Refining a nanobody against an AP4A hydrolase

The target is an AP4A hydrolase from the unclassified Microgenomates group, possibly a single domain of it: MRRVFSAGGAVFKIDRGETLWLIYRAKPSELYPEEIWRLPKGVIDQGESTESAAVREVQEETGVKAEVVKKIVDQRLVFKPRGESEKLFKVVSYFLMRGISEPDNPFSGEETAEVAWRSYKEARQRLSYAGEKKVLDLAAQLV

The starting binder is a nanobody: QVQLQESGGGLVQPGGSLRLSCAASGTIHRINLGGWYRQAPGKERELVASIYFSGDKDYAESVEGRFTISRDNVKNTLYLQMNSLKPEDTAMYYCRDIITGSWGQGTQVTVSS

This is the structural model for those sequences.
């Protein structure tokens, strides 16, 4: 069984007194043609701390520079990825993060079709995965 | 814009206590997510304690059990009660409104042996 360790975050900012949360829409693929909205996260590089990975992955996937405030949770998943024959053991470390700066232009990344800042209610409703909704719930209780 | 002013620093002997205060002015916001940081000479600024909207609190390992963060929402003030002080606690202490990213100016704490 393959093992993958990832880090990412629930990133907030304040806009005109309102707390907004960072989500992104993944580019569709043959295996995942449907609309998928996610919290930013990605694989931890060799020799990299989980916090540094979260900061880097948020910036790579959304263009947002963010700082870590607090670790929220480690999510442990065992599943068979689409198009694969073997199960994957995945651990995702999620952090509460504060957005510091954003790109000047609409962000377009290798795996990112769209980036959005949404209220807690809207972000929660739009996120495609129940586990990421739970991370957002925990994050929202802290701000 | 939130403006933050720390007070309560000073010189204290090892084993002593101090209470830091951080008054927030600029009338608009309660400090929902606040923190105390410190910076010793030649070192990076480090988080010491934080208090969340929920009332949950986090502490650096080096101060857990000795320091207590609290918040008075009526006065819009953060506090840091520092007990059993050690020379290693000597630093400039800063409060922060973590939501807005705003910093105070700092208050010096010196623990002399």
């Amino acid at each position: 069984m393959r093992r993958v360790f990832s880090a990412g975050g629930a990133v907030f900012k304040i806009d005109r007194g309102e707390t907004l949360w960072l989500i992104y829409r993944a580019k569709p693929s043959e295996l995942y043609p449907e609309e998928i909205w996610r919290l930013p996260k990605g694989v931890i590089d060799q020799g990299e701390s989980t916090e540094s990975a979260a900061v880097r992955e948020v910036q790579e996937e959304t263009g947002v520079k963010a700082e870590v405030v607090k670790k929220i949770v480690d999510q442990r998943l065992v599943f068979k990825p689409r198009g694969e024959s073997e199960k994957l053991f995945k651990v995702v470390s999620y952090f509460l993060m504060r957005g510091i700066s954003e790109p000047d232009n609409p962000f377009s990344g290798e795996e990112t079709a769209e980036v959005a800042w949404r209220s807690y209610k809207e972000a929660r409703q739009r996120l495609s995965y129940a586990g990421e909704k739970k991370v957002l719930d925990l994050a929202a209780q802290l701000v | 814009q939130v403006q933050l002013q720390e007070s309560g620093g000073g010189l204290v002997q090892p084993g002593g206590s101090l209470r830091l205060s951080c008054a927030a002015s600029g009338t608009i916001h309660r400090i929902n997510l606040g923190g105390w940081y410190r910076q010793a000479p030649g070192k990076e600024r480090e988080l010491v304690a934080s208090i969340y909207f929920s009332g949950d609190k986090d502490y650096a390992e080096s101060v857990e059990g000795r320091f207590t963060i609290s918040r008075d929402n009526v006065k819009n003030t953060l506090y840091l009660q520092m007990n059993s002080l050690k020379p290693e606690d000597t630093a400039m202490y800063y409060c922060r409104d973590i939501i807005t990213g705003s910093w105070g100016q700092g208050t010096q704490v010196t623990v002399s042996s």

The site on the target spans the strand residues Phe12, Ile14, Thr19, Glu67, Val69, Lys70, Leu96 and Arg98, the helical Gln141 and Leu142, and Val143 at the chain's end. Numbering is sequential along each chain, not by an antibody scheme, and CDR1, CDR2 and CDR3 are the nanobody's binding loops. All structures and outcomes here are computed predictions, plausible but unconfirmed by experiment. Each round mutates the current lead, the best binder so far, and is judged against it.

Problem 1. What happens with leucine in place of Ile99, in the binder's CDR3?

Solution. The variant is expected to be a stronger binder and becomes the current lead. Both side chains rest against the target's Phe12, Ile14 and Val143. Leucine branches farther from the backbone and may fit this hydrophobic patch better, although the unchanged contacts do not explain the gain.

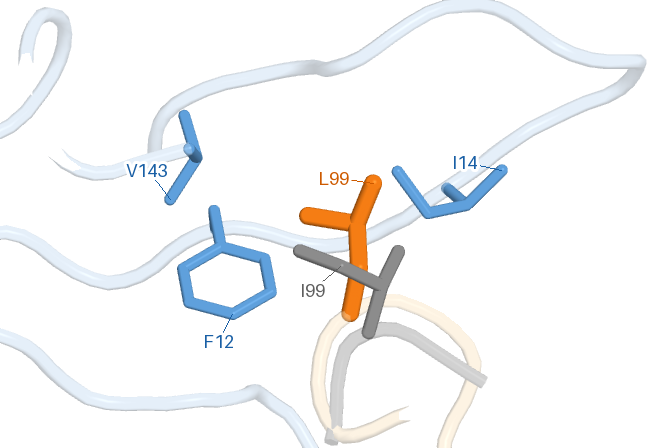
Leucine in place of Ile99 beside Phe12, Ile14 and Val143, with the old side chain gray, the new one orange and target residues blue. Here and below, any dashes link polar atoms that lie close in one sampled model; some don't hold up in repeat predictions, and the text doesn't count them.

Problem 2. How does aspartate in place of Asn32, in CDR1, fare?

Solution. A much weaker binder is expected. Asn32 only grazes the target's Leu142 and Val143, yet with aspartate no reliable binding position emerges. A negative charge may be unwelcome near these nonpolar residues and the target's terminal carboxylate.

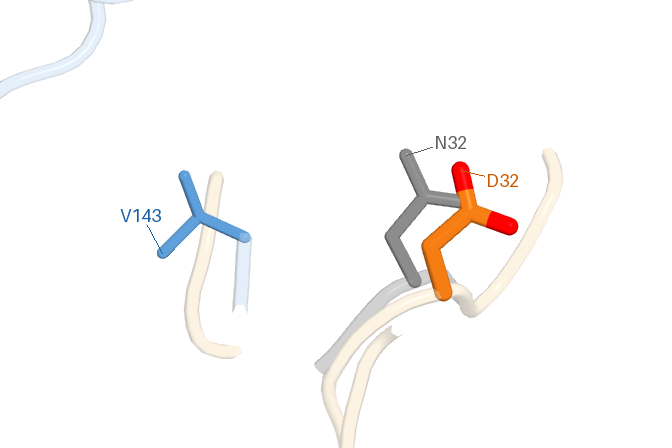
Aspartate in place of Asn32 near the target's Val143, overlaid on the earlier design's pose.

Problem 3. What follows from leucine in place of Gly101, in CDR3?

Solution. This variant is expected to bind far more weakly. Gly101 brushes the target's Arg98, while the leucine version has no dependable placement. The loop may need glycine's small size or its backbone freedom.

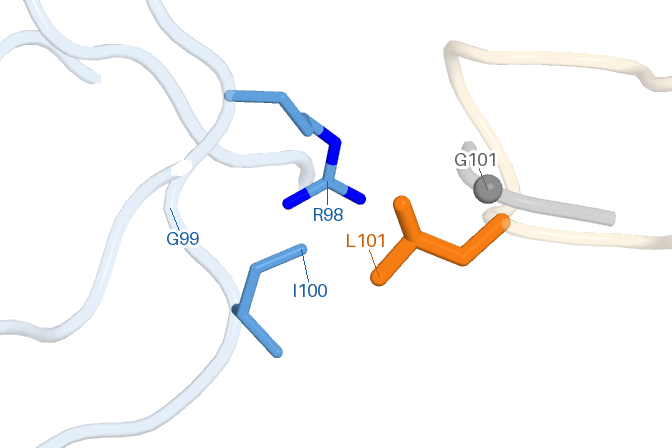
Leucine in place of Gly101, with the target's Arg98, Gly99 and Ile100.

Problem 4. And phenylalanine in place of Gly101?

Solution. Again the expectation is a much weaker binder. An aromatic ring can stack against arginine, but here the glancing contact with the target's Arg98 gives way to an uncertain complex. Bulk seems poorly tolerated, whether aliphatic or aromatic.

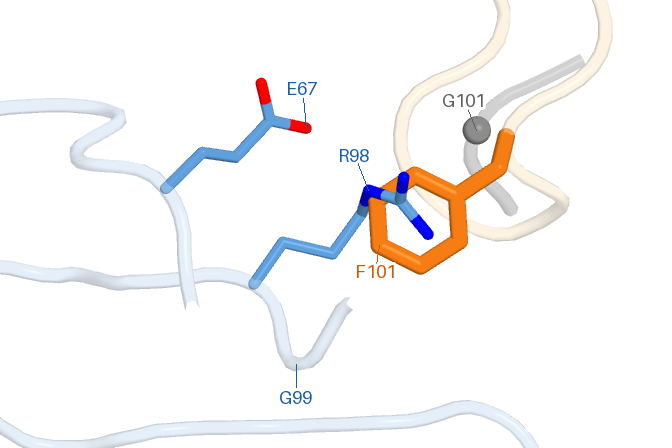
Phenylalanine in place of Gly101, overlaid on the earlier design's pose near the target's Glu67, Arg98 and Gly99.

Problem 5. What does arginine in place of Asn32 do in CDR1?

Solution. It is expected to make a stronger binder, and it joins Leu99 in the current lead. Whereas asparagine skims the target's Leu142 and Val143, arginine forms a hydrogen bond to Thr19. Its reach probably helps, and its positive charge may suit a spot that disfavors aspartate.

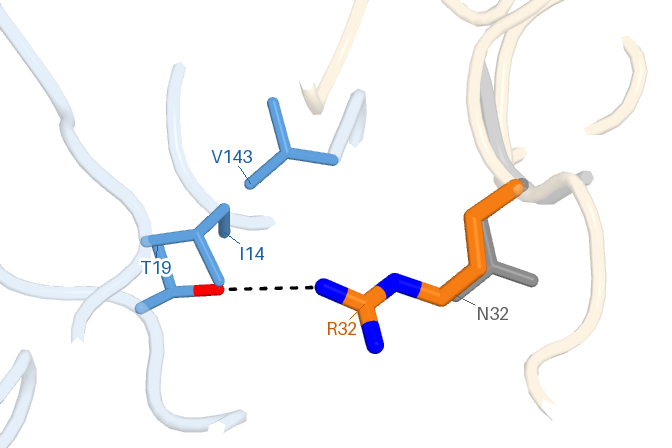
Arginine in place of Asn32, with the target's Ile14, Thr19 and Val143.

Problem 6. What is the effect of asparagine in place of Ser54, in CDR2?

Solution. Stronger binding is expected, so Asn54 is carried forward. Serine makes only faint contact with the target's Gln141 and Leu142, whereas asparagine sits against Gln141. A slightly longer polar side chain plausibly closes a gap at this helix end.

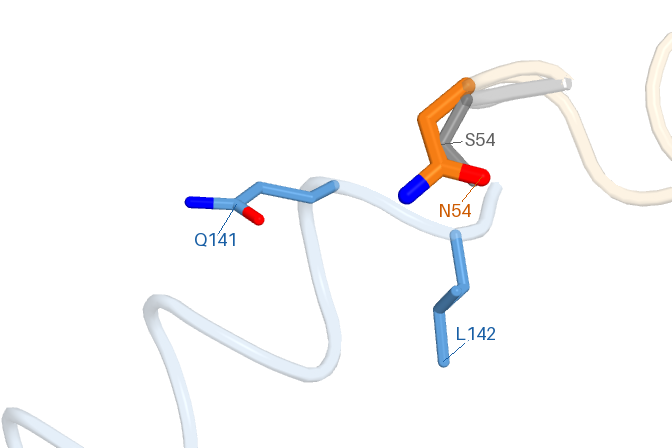
Asparagine in place of Ser54, beside the target's Gln141 and Leu142.

Problem 7. How does the binder respond to alanine in place of Leu33, in CDR1?

Solution. It is expected to be about as strong as before, and Leu33 stays. Leucine lightly touches the target's Phe12, Val69, Leu96, Leu142 and Val143, while alanine only brushes Leu142. Meanwhile the binder's Tyr52 gains contact with Val69, and its Phe53 with Leu142, which may compensate.

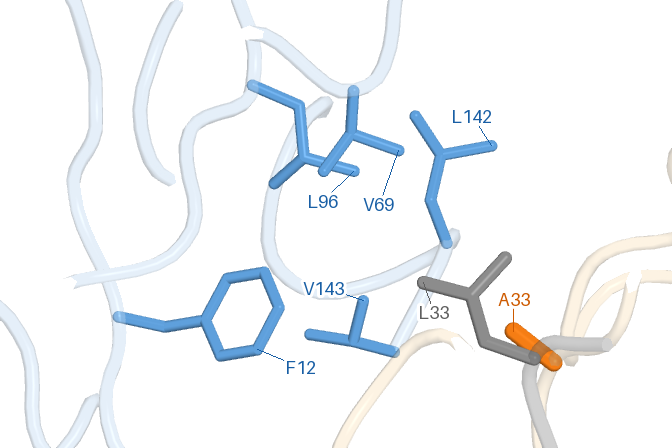
Alanine in place of Leu33, with the target's Phe12, Val69, Leu96, Leu142 and Val143.

Problem 8. What comes of tyrosine in place of Asn54, in CDR2?

Solution. The result is expected to be a much weaker binder. Tyrosine lies against the target's Gln141 just as asparagine does, so the contacts leave the drop unexplained. The ring may be too large, or the loop may favor asparagine's backbone geometry.

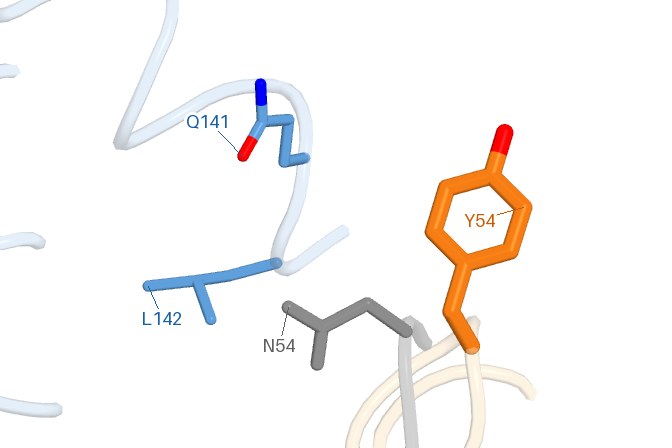
Tyrosine in place of Asn54, beside the target's Gln141 and Leu142.

Problem 9. What about tryptophan in place of Tyr52, in CDR2?

Solution. Binding is expected to be far weaker. Tyr52 nestles against the target's Lys70 and Leu142, but the tryptophan variant cannot be placed with confidence. Its larger ring system may not fit the space as well.

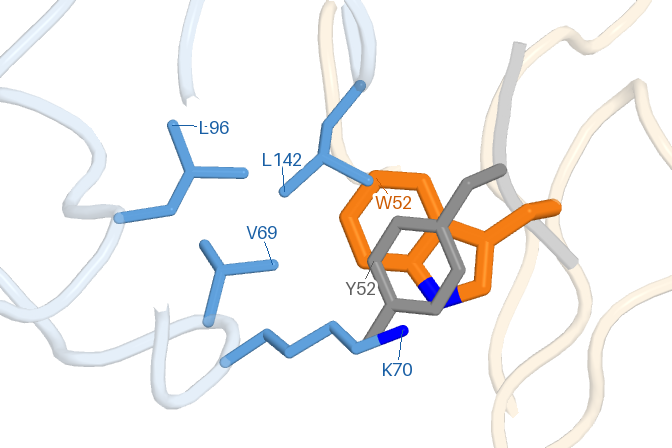
Tryptophan in place of Tyr52, with the target's Val69, Lys70, Leu96 and Leu142.

Problem 10. With Arg32 and Asn54 now present, how does phenylalanine in place of Gly101 fare?

Solution. It is still expected to give a much weaker binder. This time the ring does press against the target's Arg98, which glycine merely brushes, but the binder's Arg32 loses its hydrogen bond to Thr19. Accommodating the ring may shift the nanobody.

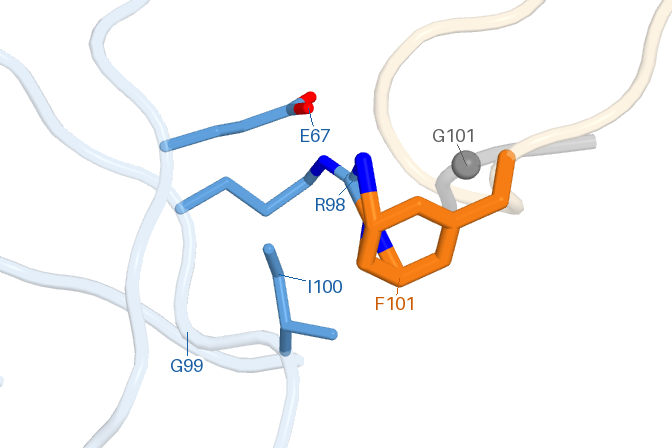
Phenylalanine in place of Gly101, with the target's Glu67, Arg98, Gly99 and Ile100.

Problem 11. What happens with asparagine in place of Leu33, in CDR1?

Solution. A far weaker binder is expected. Leucine's light contacts with the hydrophobic surface around the target's Phe12 and Val69 give way to an unsettled complex. Since alanine is tolerated, the likely trouble is a polar amide with no hydrogen-bonding partner, more than lost bulk.

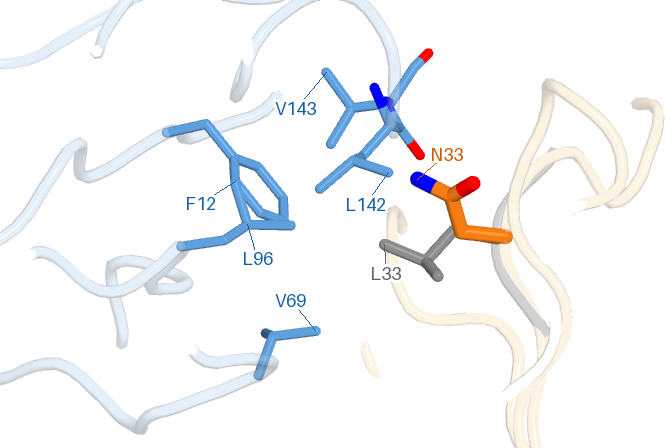
Asparagine in place of Leu33, overlaid on the earlier design's pose among the target's Phe12, Val69, Leu96, Leu142 and Val143.

Problem 12. What does glutamate in place of Arg96, in CDR3, do?

Solution. The mutation is expected to make the binder much weaker. Arg96 forms a salt bridge with the target's Glu67, despite lying near the target's positive Arg98. Glutamate replaces that bridge with like charges close together, which probably outweighs a new backbone hydrogen bond from the binder's Ile98 to the target's Arg98.

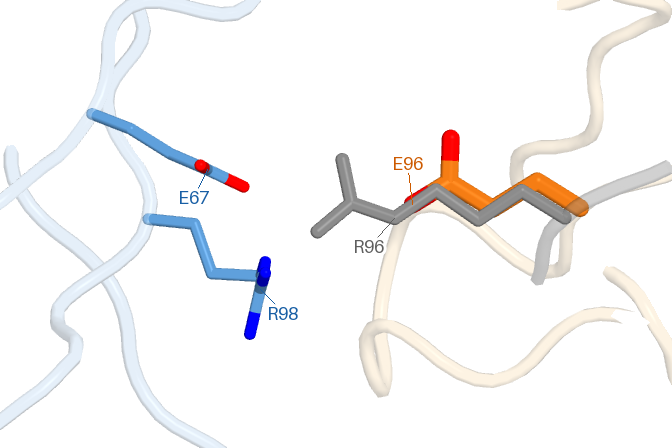
Glutamate in place of Arg96, with the target's Glu67 and Arg98.

Problem 13. What follows from asparagine in place of Arg32, restoring the original CDR1 residue?

Solution. This is expected to be a weaker binder, so arginine stays. The hydrogen bond to the target's Thr19 disappears, and asparagine makes no lasting contact. This agrees with round 5, now with Asn54 present.

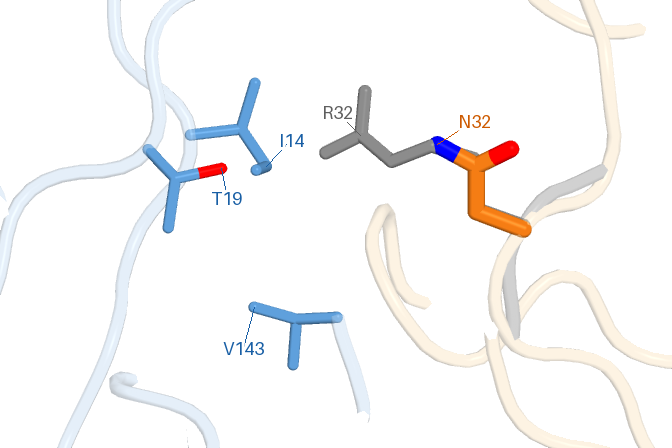
Asparagine in place of Arg32, with the target's Ile14, Thr19 and Val143.

Problem 14. What is the joint effect of alanine in place of Gly34, in CDR1, and glycine in place of Phe53, in CDR2?

Solution. Together they are expected to yield a stronger binder, and both enter the current lead. Neither residue at position 34 steadily touches the target. Gly53 gives up the ring's contact with the target's Val143 but keeps the backbone hydrogen bond to Leu142, while the binder's Leu33 settles against Phe12 and Val69. The loops may seat more closely, though neither mutation can be credited alone.

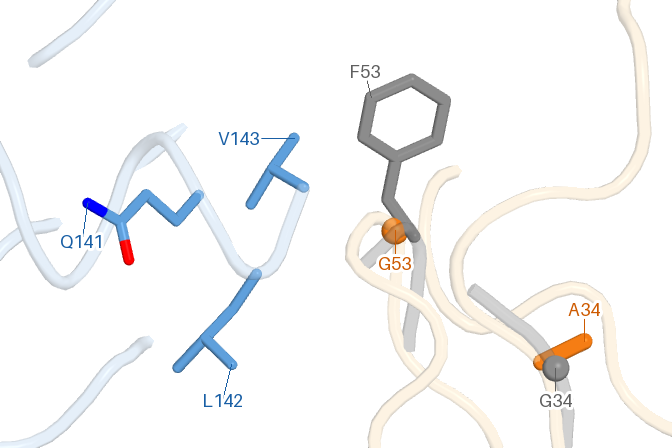
Glycine in place of Phe53 and alanine in place of Gly34, with the target's Gln141, Leu142 and Val143.

Problem 15. How does isoleucine in place of Thr100, in CDR3, fare?

Solution. The binder is expected to be neither stronger nor weaker, and Thr100 remains. Threonine grazes the target's Arg98, whereas isoleucine leans on Ile14. The binder's Leu99 already touches Ile14, so further hydrophobic contact there may add little.

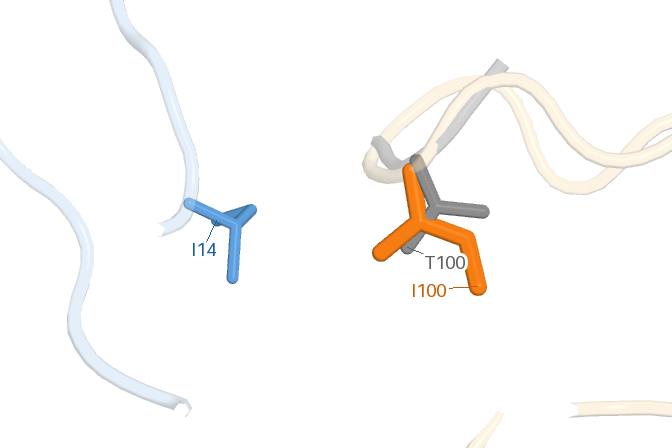
Isoleucine in place of Thr100, beside the target's Ile14.

Problem 16. With Ala34 and Gly53 present, what does tryptophan in place of Tyr52 do?

Solution. Once more, a much weaker binder is expected. Tryptophan keeps tyrosine's contacts with the target's Lys70 and Leu142 and adds Val69. However, the binder's Leu33 leaves Phe12 and Val69 for Val143, suggesting that the larger ring crowds its neighbor.

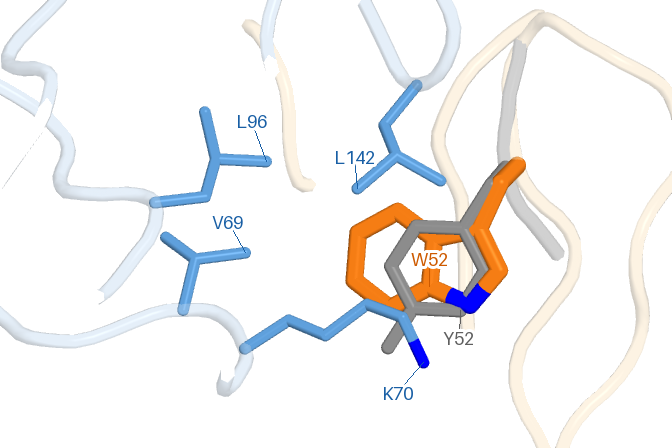
Tryptophan in place of Tyr52, among the target's Val69, Lys70, Leu96 and Leu142.

Problem 17. What comes of glutamine in place of Arg96, in CDR3?

Solution. The variant is expected to bind more weakly. Glutamine loses the salt bridge to the target's Glu67 and makes no steady contact. The binder's Arg32 gains a hydrogen bond to the backbone of Val143, its Leu33 meets Val143, and its Ile98 forms a backbone hydrogen bond to the target's Arg98, apparently without making up the loss. The drop is smaller than with glutamate, as fits a neutral side chain.

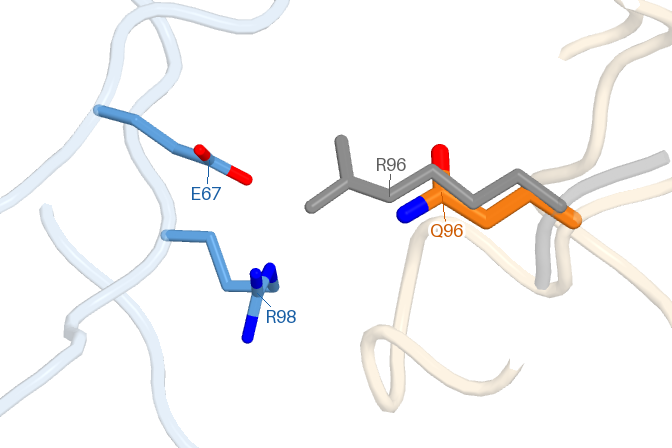
Glutamine in place of Arg96, with the target's Glu67 and Arg98.

Problem 18. What is the effect of lysine in place of Arg30, in CDR1?

Solution. An equally strong binder is expected, more or less, and Arg30 stays. Neither side chain has a steady contact with the target, and the charge is preserved.

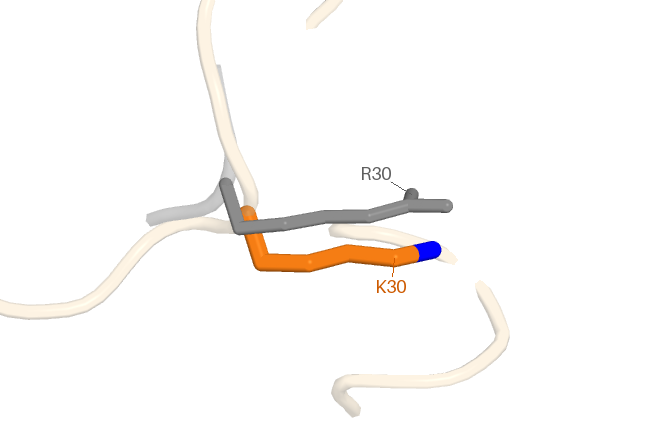
Lysine in place of Arg30, with no target residue close enough to be drawn.

The best design comes from round 14 and carries Arg32, Ala34, Gly53, Asn54 and Leu99. It has a confidently modelled interface and is expected to be a much stronger binder than the start.

Its sequence is: QVQLQESGGGLVQPGGSLRLSCAASGTIHRIRLAGWYRQAPGKERELVASIYGNGDKDYAESVEGRFTISRDNVKNTLYLQMNSLKPEDTAMYYCRDILTGSWGQGTQVTVSS

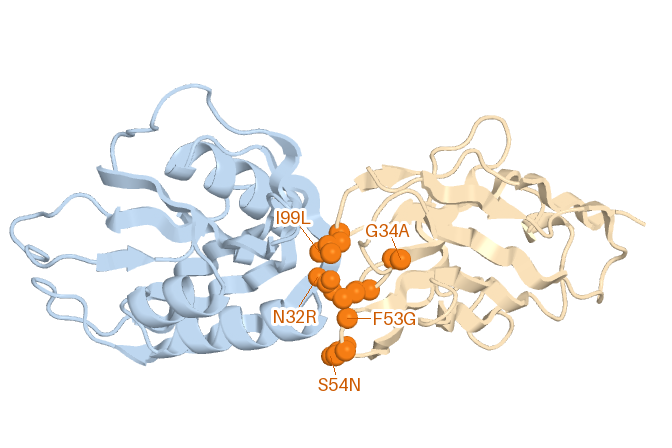
The final complex, with the target pale blue, the binder pale orange and side chains that differ from the start as orange spheres.

For this target, the predictions favor moderately sized nonpolar side chains over the hydrophobic patch. The binder's Leu99 covers the target's Phe12, Ile14 and Val143, its Leu33 meets Phe12 and Val69, and its Ile98 also rests on Val69. Alanine is tolerated at position 33 in the earlier lead. Tyrosine suits position 52, against the target's Lys70 and Leu142.

Around that patch, they favor matched polar partners. The binder's Arg96 pairs with the target's Glu67, and its Asp58, never varied, with Lys70. The binder's Gly53 and Asn54 form backbone hydrogen bonds to the target's Leu142 and Gln141, with Gly53 tested only alongside Ala34. Arginine is preferred at position 32, although its bond to Thr19 is not a steady feature of the final model.

The predictions argue against aspartate at binder position 32, asparagine at 33, tryptophan at 52, tyrosine at 54, loss of the positive charge at 96, and bulky replacements for Gly101. On this surface, they favor close fit and compatible charge over sheer side-chain size.